# Side-chain changes in an antibody against a thioesterase domain-containing protein

An aspartate on a short loop of the target, a thioesterase domain-containing protein, lay in mixed company: the antibody's heavy chain offered it an arginine but also placed acidic side chains close by. The surrounding site was mostly strand, with charged residues beside valines, threonines and a leucine.

Target sequence: MESDRNAAERMFEADDASRRLGMELLEAGDGAARVRMTVAGDMVNGHGIAHGGFVFTLADTAFACACNSHGPVTVAAGADITFVTSAKEGDELTAVATERTRFGRSGVYDVTVLRGDEVVAEFRGRSRTIQRTTEG

Starting antibody Fv: VH: EVQLVQSGAEVKKPGSSVKVSCKASGYTMSLEYLSWVRQAPGQGLEWMGEILALNGLTYYAQKFQGRVTITADESTSTAYMELSSLRSEDTAVYYCARINLADLYLDYWGQGTLVTVSS VL: NFMLTQPHSVSESPGKTVTISCTRSSGSSFQFEAQWYQQRPGSAPTTVIYRNDERPSGVPDRFSGSIDSSSNSASLTISGLKTEDEADYYCQSYDLSLRDWVFGGGTKLTVL

Modelled complex:
Amino acid sequence: MESDRNAAERMFEADDASRRLGMELLEAGDGAARVRMTVAGDMVNGHGIAHGGFVFTLADTAFACACNSHGPVTVAAGADITFVTSAKEGDELTAVATERTRFGRSGVYDVTVLRGDEVVAEFRGRSRTIQRTTEG
Amino acid sequence: EVQLVQSGAEVKKPGSSVKVSCKASGYTMSLEYLSWVRQAPGQGLEWMGEILALNGLTYYAQKFQGRVTITADESTSTAYMELSSLRSEDTAVYYCARINLADLYLDYWGQGTLVTVSS
Amino acid sequence: NFMLTQPHSVSESPGKTVTISCTRSSGSSFQFEAQWYQQRPGSAPTTVIYRNDERPSGVPDRFSGSIDSSSNSASLTISGLKTEDEADYYCQSYDLSLRDWVFGGGTKLTVL
């Protein structure tokens, strides 16, 4: 039901890259999001460890949903990630994105990627809203 | 095997501060969020804040912002909660608890530390 | 923040079934998801239900949880009541936008 979903949910449904990686949007709204992904066999390197790019992509998707959850089209202006522990095939990873602050057309978002209780990565995204609002 | 062992009960005067410790064992403290929750006598549970020891990242409940400081020492596997400008309303049992942030619940709790604030 | 409302007390006889409700106030844009904790007198809380209806290892299957999204309510059901079930029960939910752990006021279960 297209009219019942917020902007972040609609954006995620059109995100073929994230959906092809098996990502599931658990919730999005009010500058926050949760996204889940199981590490697939084609995501691991020769040591059985998930390539950091897939962990980054999960965090980035949660960040995108969080910053777009306000409605206006918002893009990444920059991001950094710290890989805390490795993930391996079969691990269920959950990315939890929360808005730290917004100022003008910019926002700062923190994303924690988890395997259950354990932190896998910490990510900070900087956003920029590019769609004008009619109210100002 | 996961254990959270807290410091003993304290009696404090109004206007002072208290620092409660929570020693973790059976898991790697730096890789998981640890939370503080309090319970006034005959009352319910109230979340105060949380920390990730690895990088000192903290989040505080709005009610306690400015009065609570949560820290961690990886070398001793110990987290601390300091509450300042104590009032009689701060009389409570203070718990540390480990967070399962992926599934949004508190899965292991310390035994609790009674803090009594009286003049 | 939203608030979680529970009945102050419930009672029931050994062997019977009790249901404890938890209602979330309006205003959240997120689907209601509830966790439940048991606290015996003088003890720290322990988790009996998470993700609405999942049991941690070691929690008996006579503890079950459910959620009714249309009424923003969650329920903890304890069947085959035992005297050891006498405790305070708290529902909890997470406010993702504020990164805040919200607890209900608690329900005292008396097993008569």

All structures and binding outcomes here were computed, and none was measured in an experiment. Residues are numbered sequentially along each chain, without an antibody numbering scheme.

That aspartate, target D117, formed a salt bridge with heavy-chain R98. Elsewhere, target R36 paired with heavy-chain D103, and target R34 with light-chain E33. Each step made one mutation in the incumbent, the best design so far.

Step 1. With light-chain S29L, the antibody was predicted to grip the target far worse than the starting design. The CDR-L1 serine had only grazed target D30, and the leucine variant could not be placed reliably. A bulky nonpolar group probably suited this acidic loop poorly.

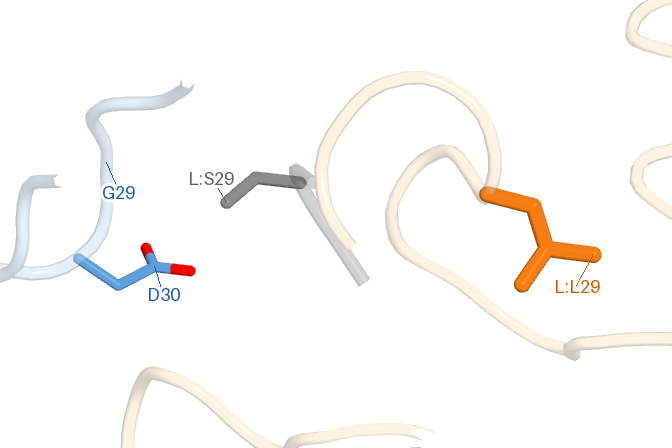
Light-chain S29L overlaid on the earlier pose near target G29 and D30, with the old side chain gray, the new one orange and target residues blue. Here and below, any dashes link polar atoms that lie close in one sampled model; the text goes by what most predictions agree on, which may be fewer bonds.

Step 2. According to the prediction, the heavy-chain L57N variant bound better than the incumbent. In CDR-H2, leucine had merely brushed target R100 and D110, whereas asparagine hydrogen-bonded to that arginine. Heavy-chain L101 and A102 also gained packing against target T112 and T94, respectively. A neutral amide apparently suited the charged surroundings, and the mutation was carried forward.

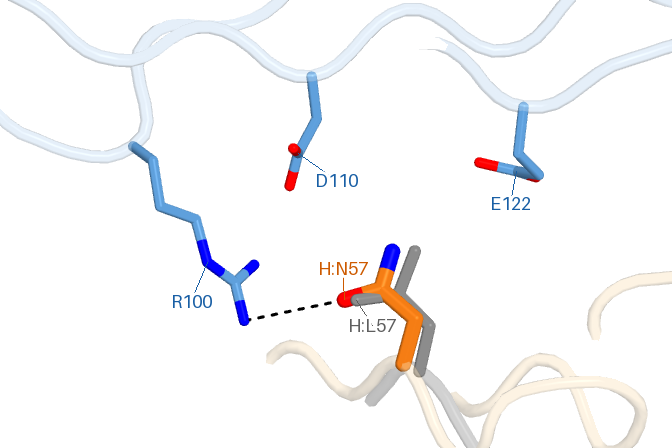
Heavy-chain L57N with target R100, D110 and E122.

Step 3. In the heavy-chain L54I variant, modelled recognition of the target was about equal to the incumbent's. Both isomers packed from CDR-H2 against target V84, although heavy-chain L31 lost its contact with target T85. The valine seemed to accept either hydrophobic shape, and leucine stayed.

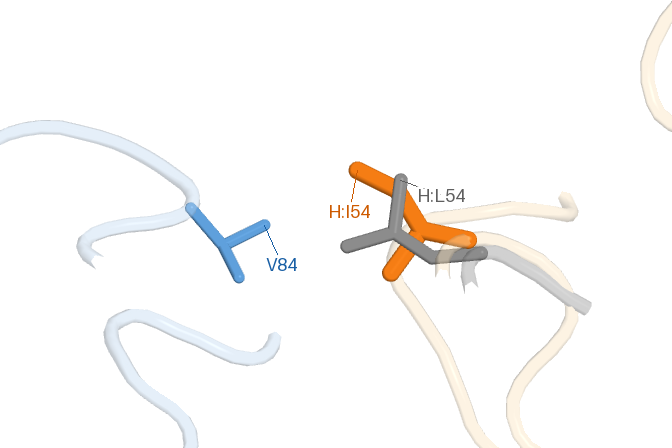
Heavy-chain L54I with target V84.

Step 4. Heavy-chain D107E was flagged as making little difference to predicted affinity. Like the aspartate before it, this CDR-H3 glutamate sat near target D117. Lengthening the side chain presumably left any repulsion in place, and the incumbent stood.

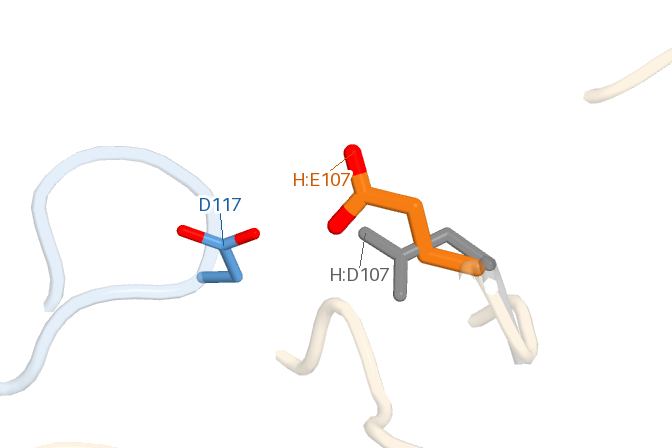
Heavy-chain D107E with target D117.

Step 5. With heavy-chain N57E, the computed grip was far weaker. Asparagine had hydrogen-bonded to target R100, but the glutamate variant had no dependable pose. Although an acid might pair with that arginine, target D110 and E122 lay nearby and may have repelled it. Asparagine was retained.

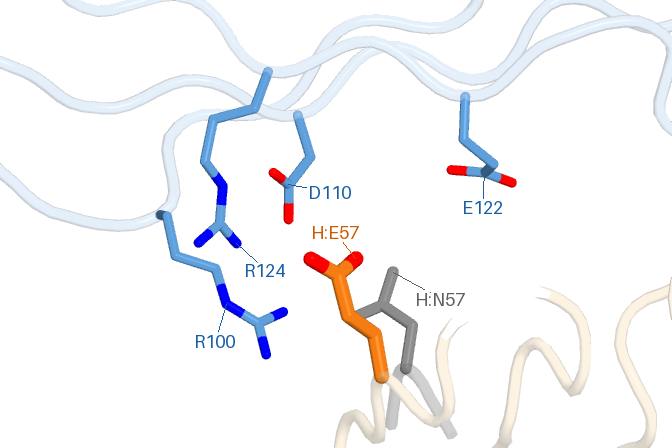
Heavy-chain N57E overlaid on the earlier pose, with target R100, D110, E122 and R124.

Step 6. The prediction had the heavy-chain L54E variant binding far worse than the incumbent. Leucine had rested against target V84, while glutamate left the docking uncertain. Since isoleucine had been tolerated, this position probably needed a nonpolar partner for the valine.

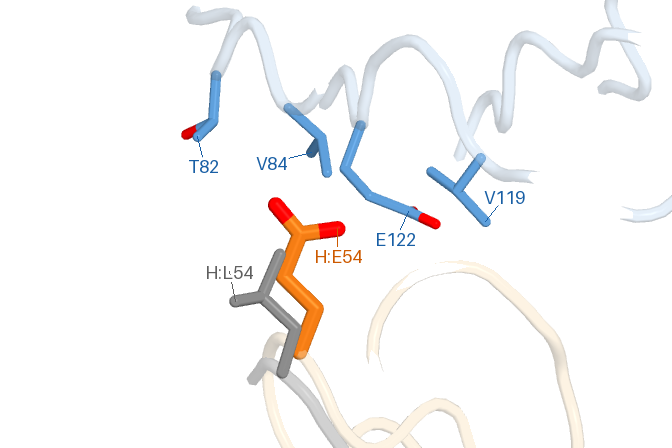
Heavy-chain L54E overlaid on the earlier pose, with target T82, V84, V119 and E122.

Step 7. In the heavy-chain Y33G variant, predicted recognition was far poorer. The CDR-H1 tyrosine had packed against target V119 and hydrogen-bonded to target E122. No trustworthy complex emerged with glycine, plausibly because it supplied neither ring nor hydroxyl.

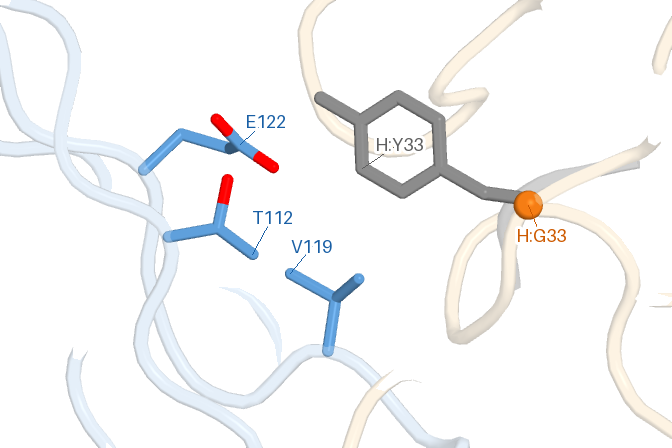
Heavy-chain Y33G overlaid on the earlier pose, with target T112, V119 and E122.

Step 8. Light-chain R51D was flagged for a large predicted loss of affinity. The CDR-L2 arginine had sat close to target R36, so reversing its charge might have created an attraction, yet the variant could not be positioned with confidence. The contacts did not explain this result.

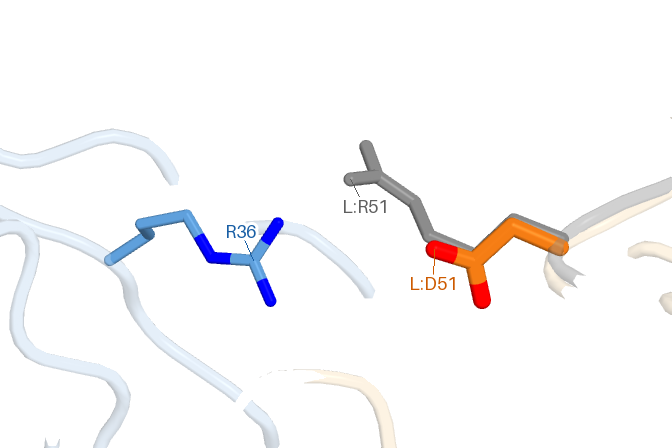
Light-chain R51D overlaid on the earlier pose, with target R36.

Step 9. With heavy-chain L101R, the antibody was expected to hold the target far less well. This CDR-H3 leucine had lain against target T112 and L114, whereas arginine's contacts were uncertain. Covering that uncharged patch with a guanidinium group would probably have stripped water from the charge without compensation.

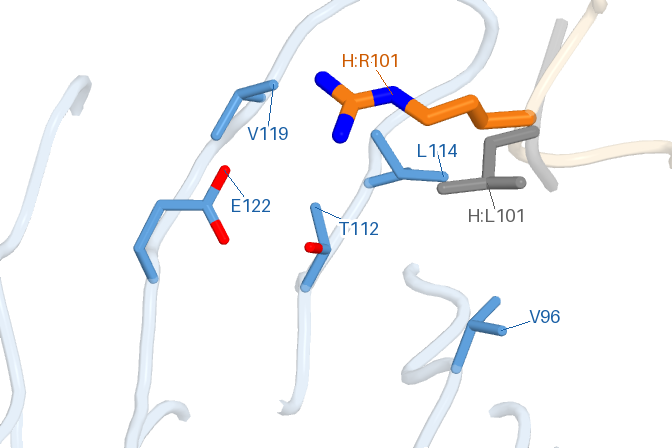
Heavy-chain L101R with target V96, T112, L114, V119 and E122.

Step 10. By the prediction, the heavy-chain N100G variant bound far worse than the incumbent. Asparagine had fitted against target G116 and D117, and glycine gave no reliable arrangement. Removing the side chain may have both sacrificed that fit and loosened CDR-H3.

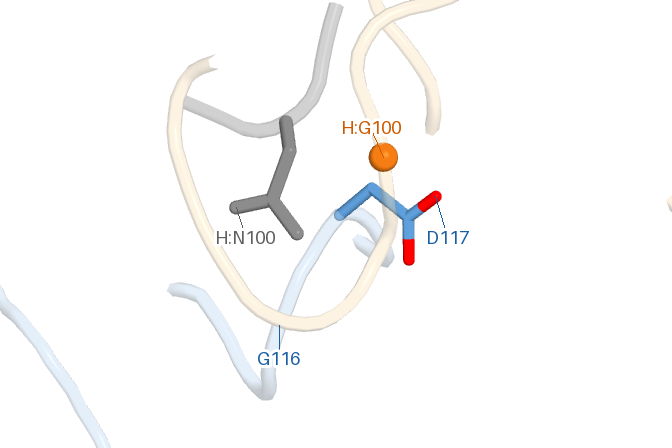
Heavy-chain N100G overlaid on the earlier pose, with target G116 and D117.

Step 11. In the light-chain S29I variant, computed recognition fell far below the incumbent's. Serine by now hydrogen-bonded to target D30, which an isoleucine side chain could not do, and the variant's placement was doubtful. Together with the leucine result, this suggested a preference for a small polar residue.

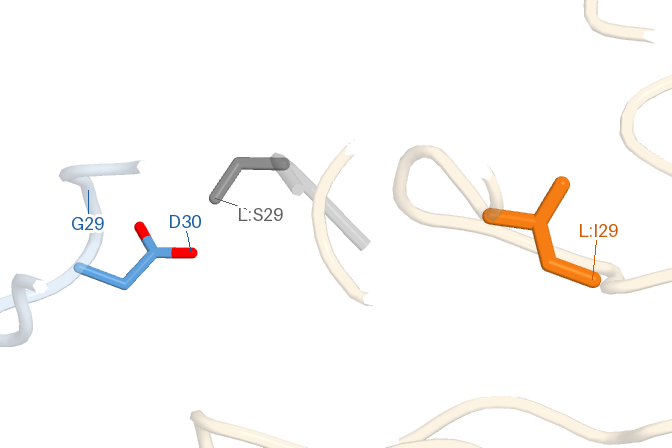
Light-chain S29I overlaid on the earlier pose, with target G29 and D30.

Step 12. Heavy-chain D103Q drew a flag for a steep drop in expected affinity. The CDR-H3 aspartate had formed a salt bridge with target R36, and the glutamine variant lacked a credible pose. A longer, neutral amide apparently could not stand in for the carboxylate.

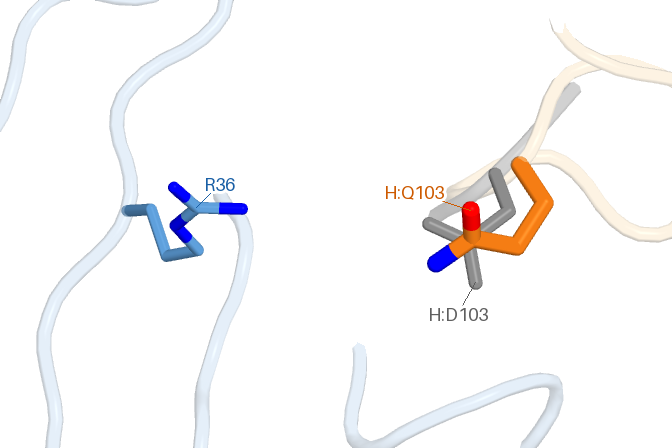
Heavy-chain D103Q with target R36.

Step 13. With heavy-chain L31T, the antibody was predicted to grip the target better. The CDR-H1 leucine had packed against target V84, T85 and E118. Threonine kept only the valine packing, along with the backbone-to-backbone hydrogen bond to target V119. No new contact explained the gain, though a smaller, polar residue may have suited this partly polar surface. The variant became the incumbent.

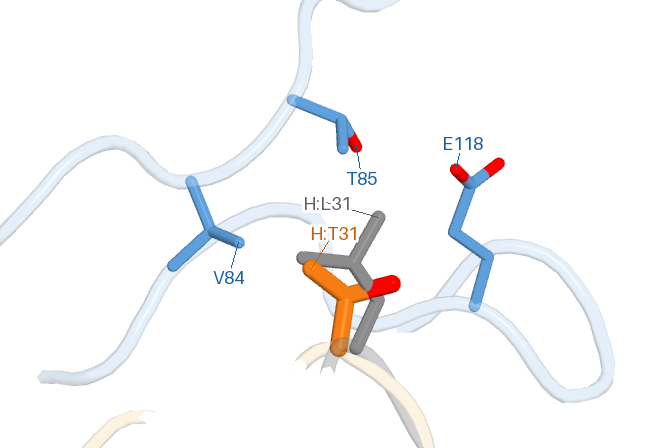
Heavy-chain L31T with target V84, T85 and E118.

Step 14. According to the prediction, the heavy-chain Y59T variant bound far worse than the new incumbent. The CDR-H2 tyrosine had leaned on target R100 and hydrogen-bonded to target D110. Threonine, probably too short to reach, made no lasting contact. Heavy-chain L101 also lost its packing against target T112, and light-chain E33 came near the like charge of target E27.

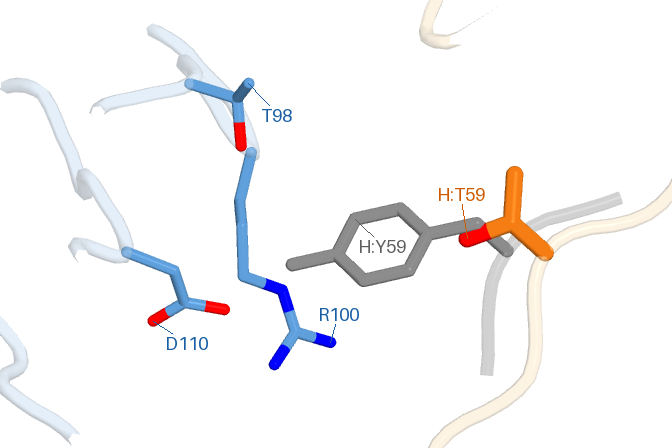
Heavy-chain Y59T with target T98, R100 and D110.

Step 15. In the heavy-chain N100S variant, modelled recognition was far poorer. Asparagine had nestled against target G116 and D117, with a backbone-mediated hydrogen bond to the latter, while serine left the complex unresolved. With glycine also disfavored, asparagine's size and shape seemed to matter beyond polarity alone.

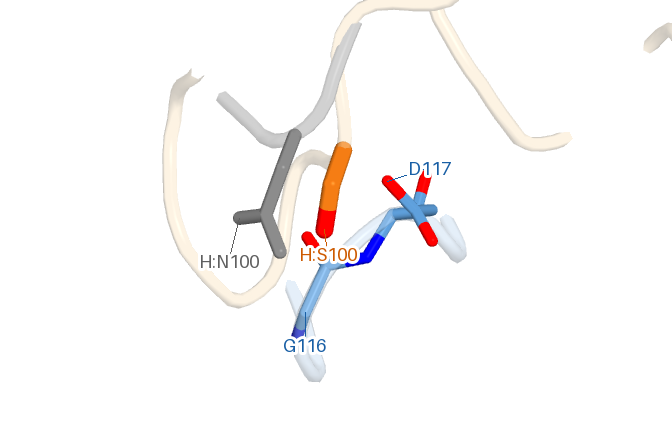
Heavy-chain N100S overlaid on the earlier pose, with target G116 and D117.

Step 16. Heavy-chain E32Y was flagged for a predicted gain in affinity. The CDR-H1 glutamate had pressed against target D117 and E118, bringing its negative charge close to the aspartate's. Tyrosine preserved the packing without the charge, probably relieving repulsion. Heavy-chain T31 gained a hydrogen bond to target E118, while heavy-chain R98 lost its packing against target D117 but kept the salt bridge. The mutation was retained.

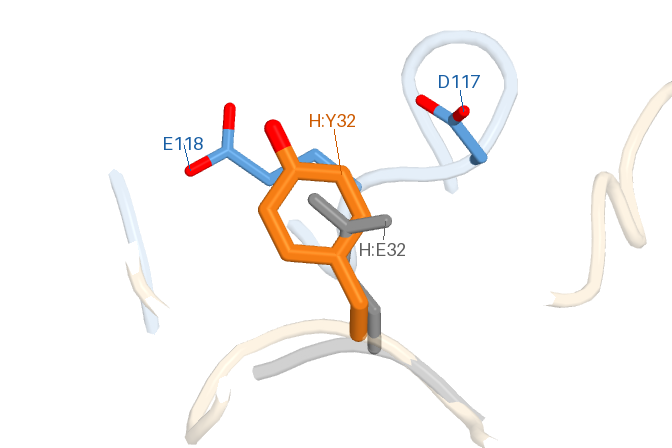
Heavy-chain E32Y with target D117 and E118.

The best design overall carried heavy-chain L31T+E32Y+L57N and was predicted to bind far better than the start. Its interface was modelled with moderate confidence, and the hydrogen bond from heavy-chain N57 to target R100 no longer appeared in it.

Final antibody Fv: VH: EVQLVQSGAEVKKPGSSVKVSCKASGYTMSTYYLSWVRQAPGQGLEWMGEILALNGNTYYAQKFQGRVTITADESTSTAYMELSSLRSEDTAVYYCARINLADLYLDYWGQGTLVTVSS VL: NFMLTQPHSVSESPGKTVTISCTRSSGSSFQFEAQWYQQRPGSAPTTVIYRNDERPSGVPDRFSGSIDSSSNSASLTISGLKTEDEADYYCQSYDLSLRDWVFGGGTKLTVL

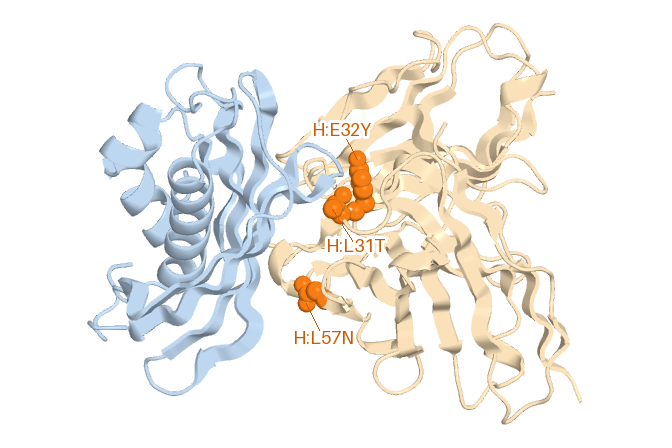
The whole final complex, with the target pale blue, the antibody pale orange and side chains that differ from the start as orange spheres.

The predictions favored an interface carried largely by the heavy chain. In CDR-H3, they preferred asparagine at 100 against the target G116–D117 loop, leucine at 101 on target T112 and L114, and aspartate at 103 opposite target R36. Heavy-chain tyrosines were favored at 33, beside target V119 and E122, and at 59, against target R100, while either leucine or isoleucine at heavy-chain 54 suited target V84.

Near the target's acidic residues, the predictions favored neutral side chains capable of hydrogen bonding: heavy-chain T31, Y32 and N57, and light-chain S29. They argued against glutamate at heavy-chain 32 or 57, charges on the hydrophobic contacts, nonpolar bulk at light-chain 29, and smaller residues at heavy-chain 33, 59 or 100. They also favored keeping light-chain R51 over an aspartate, despite the target arginine beside it.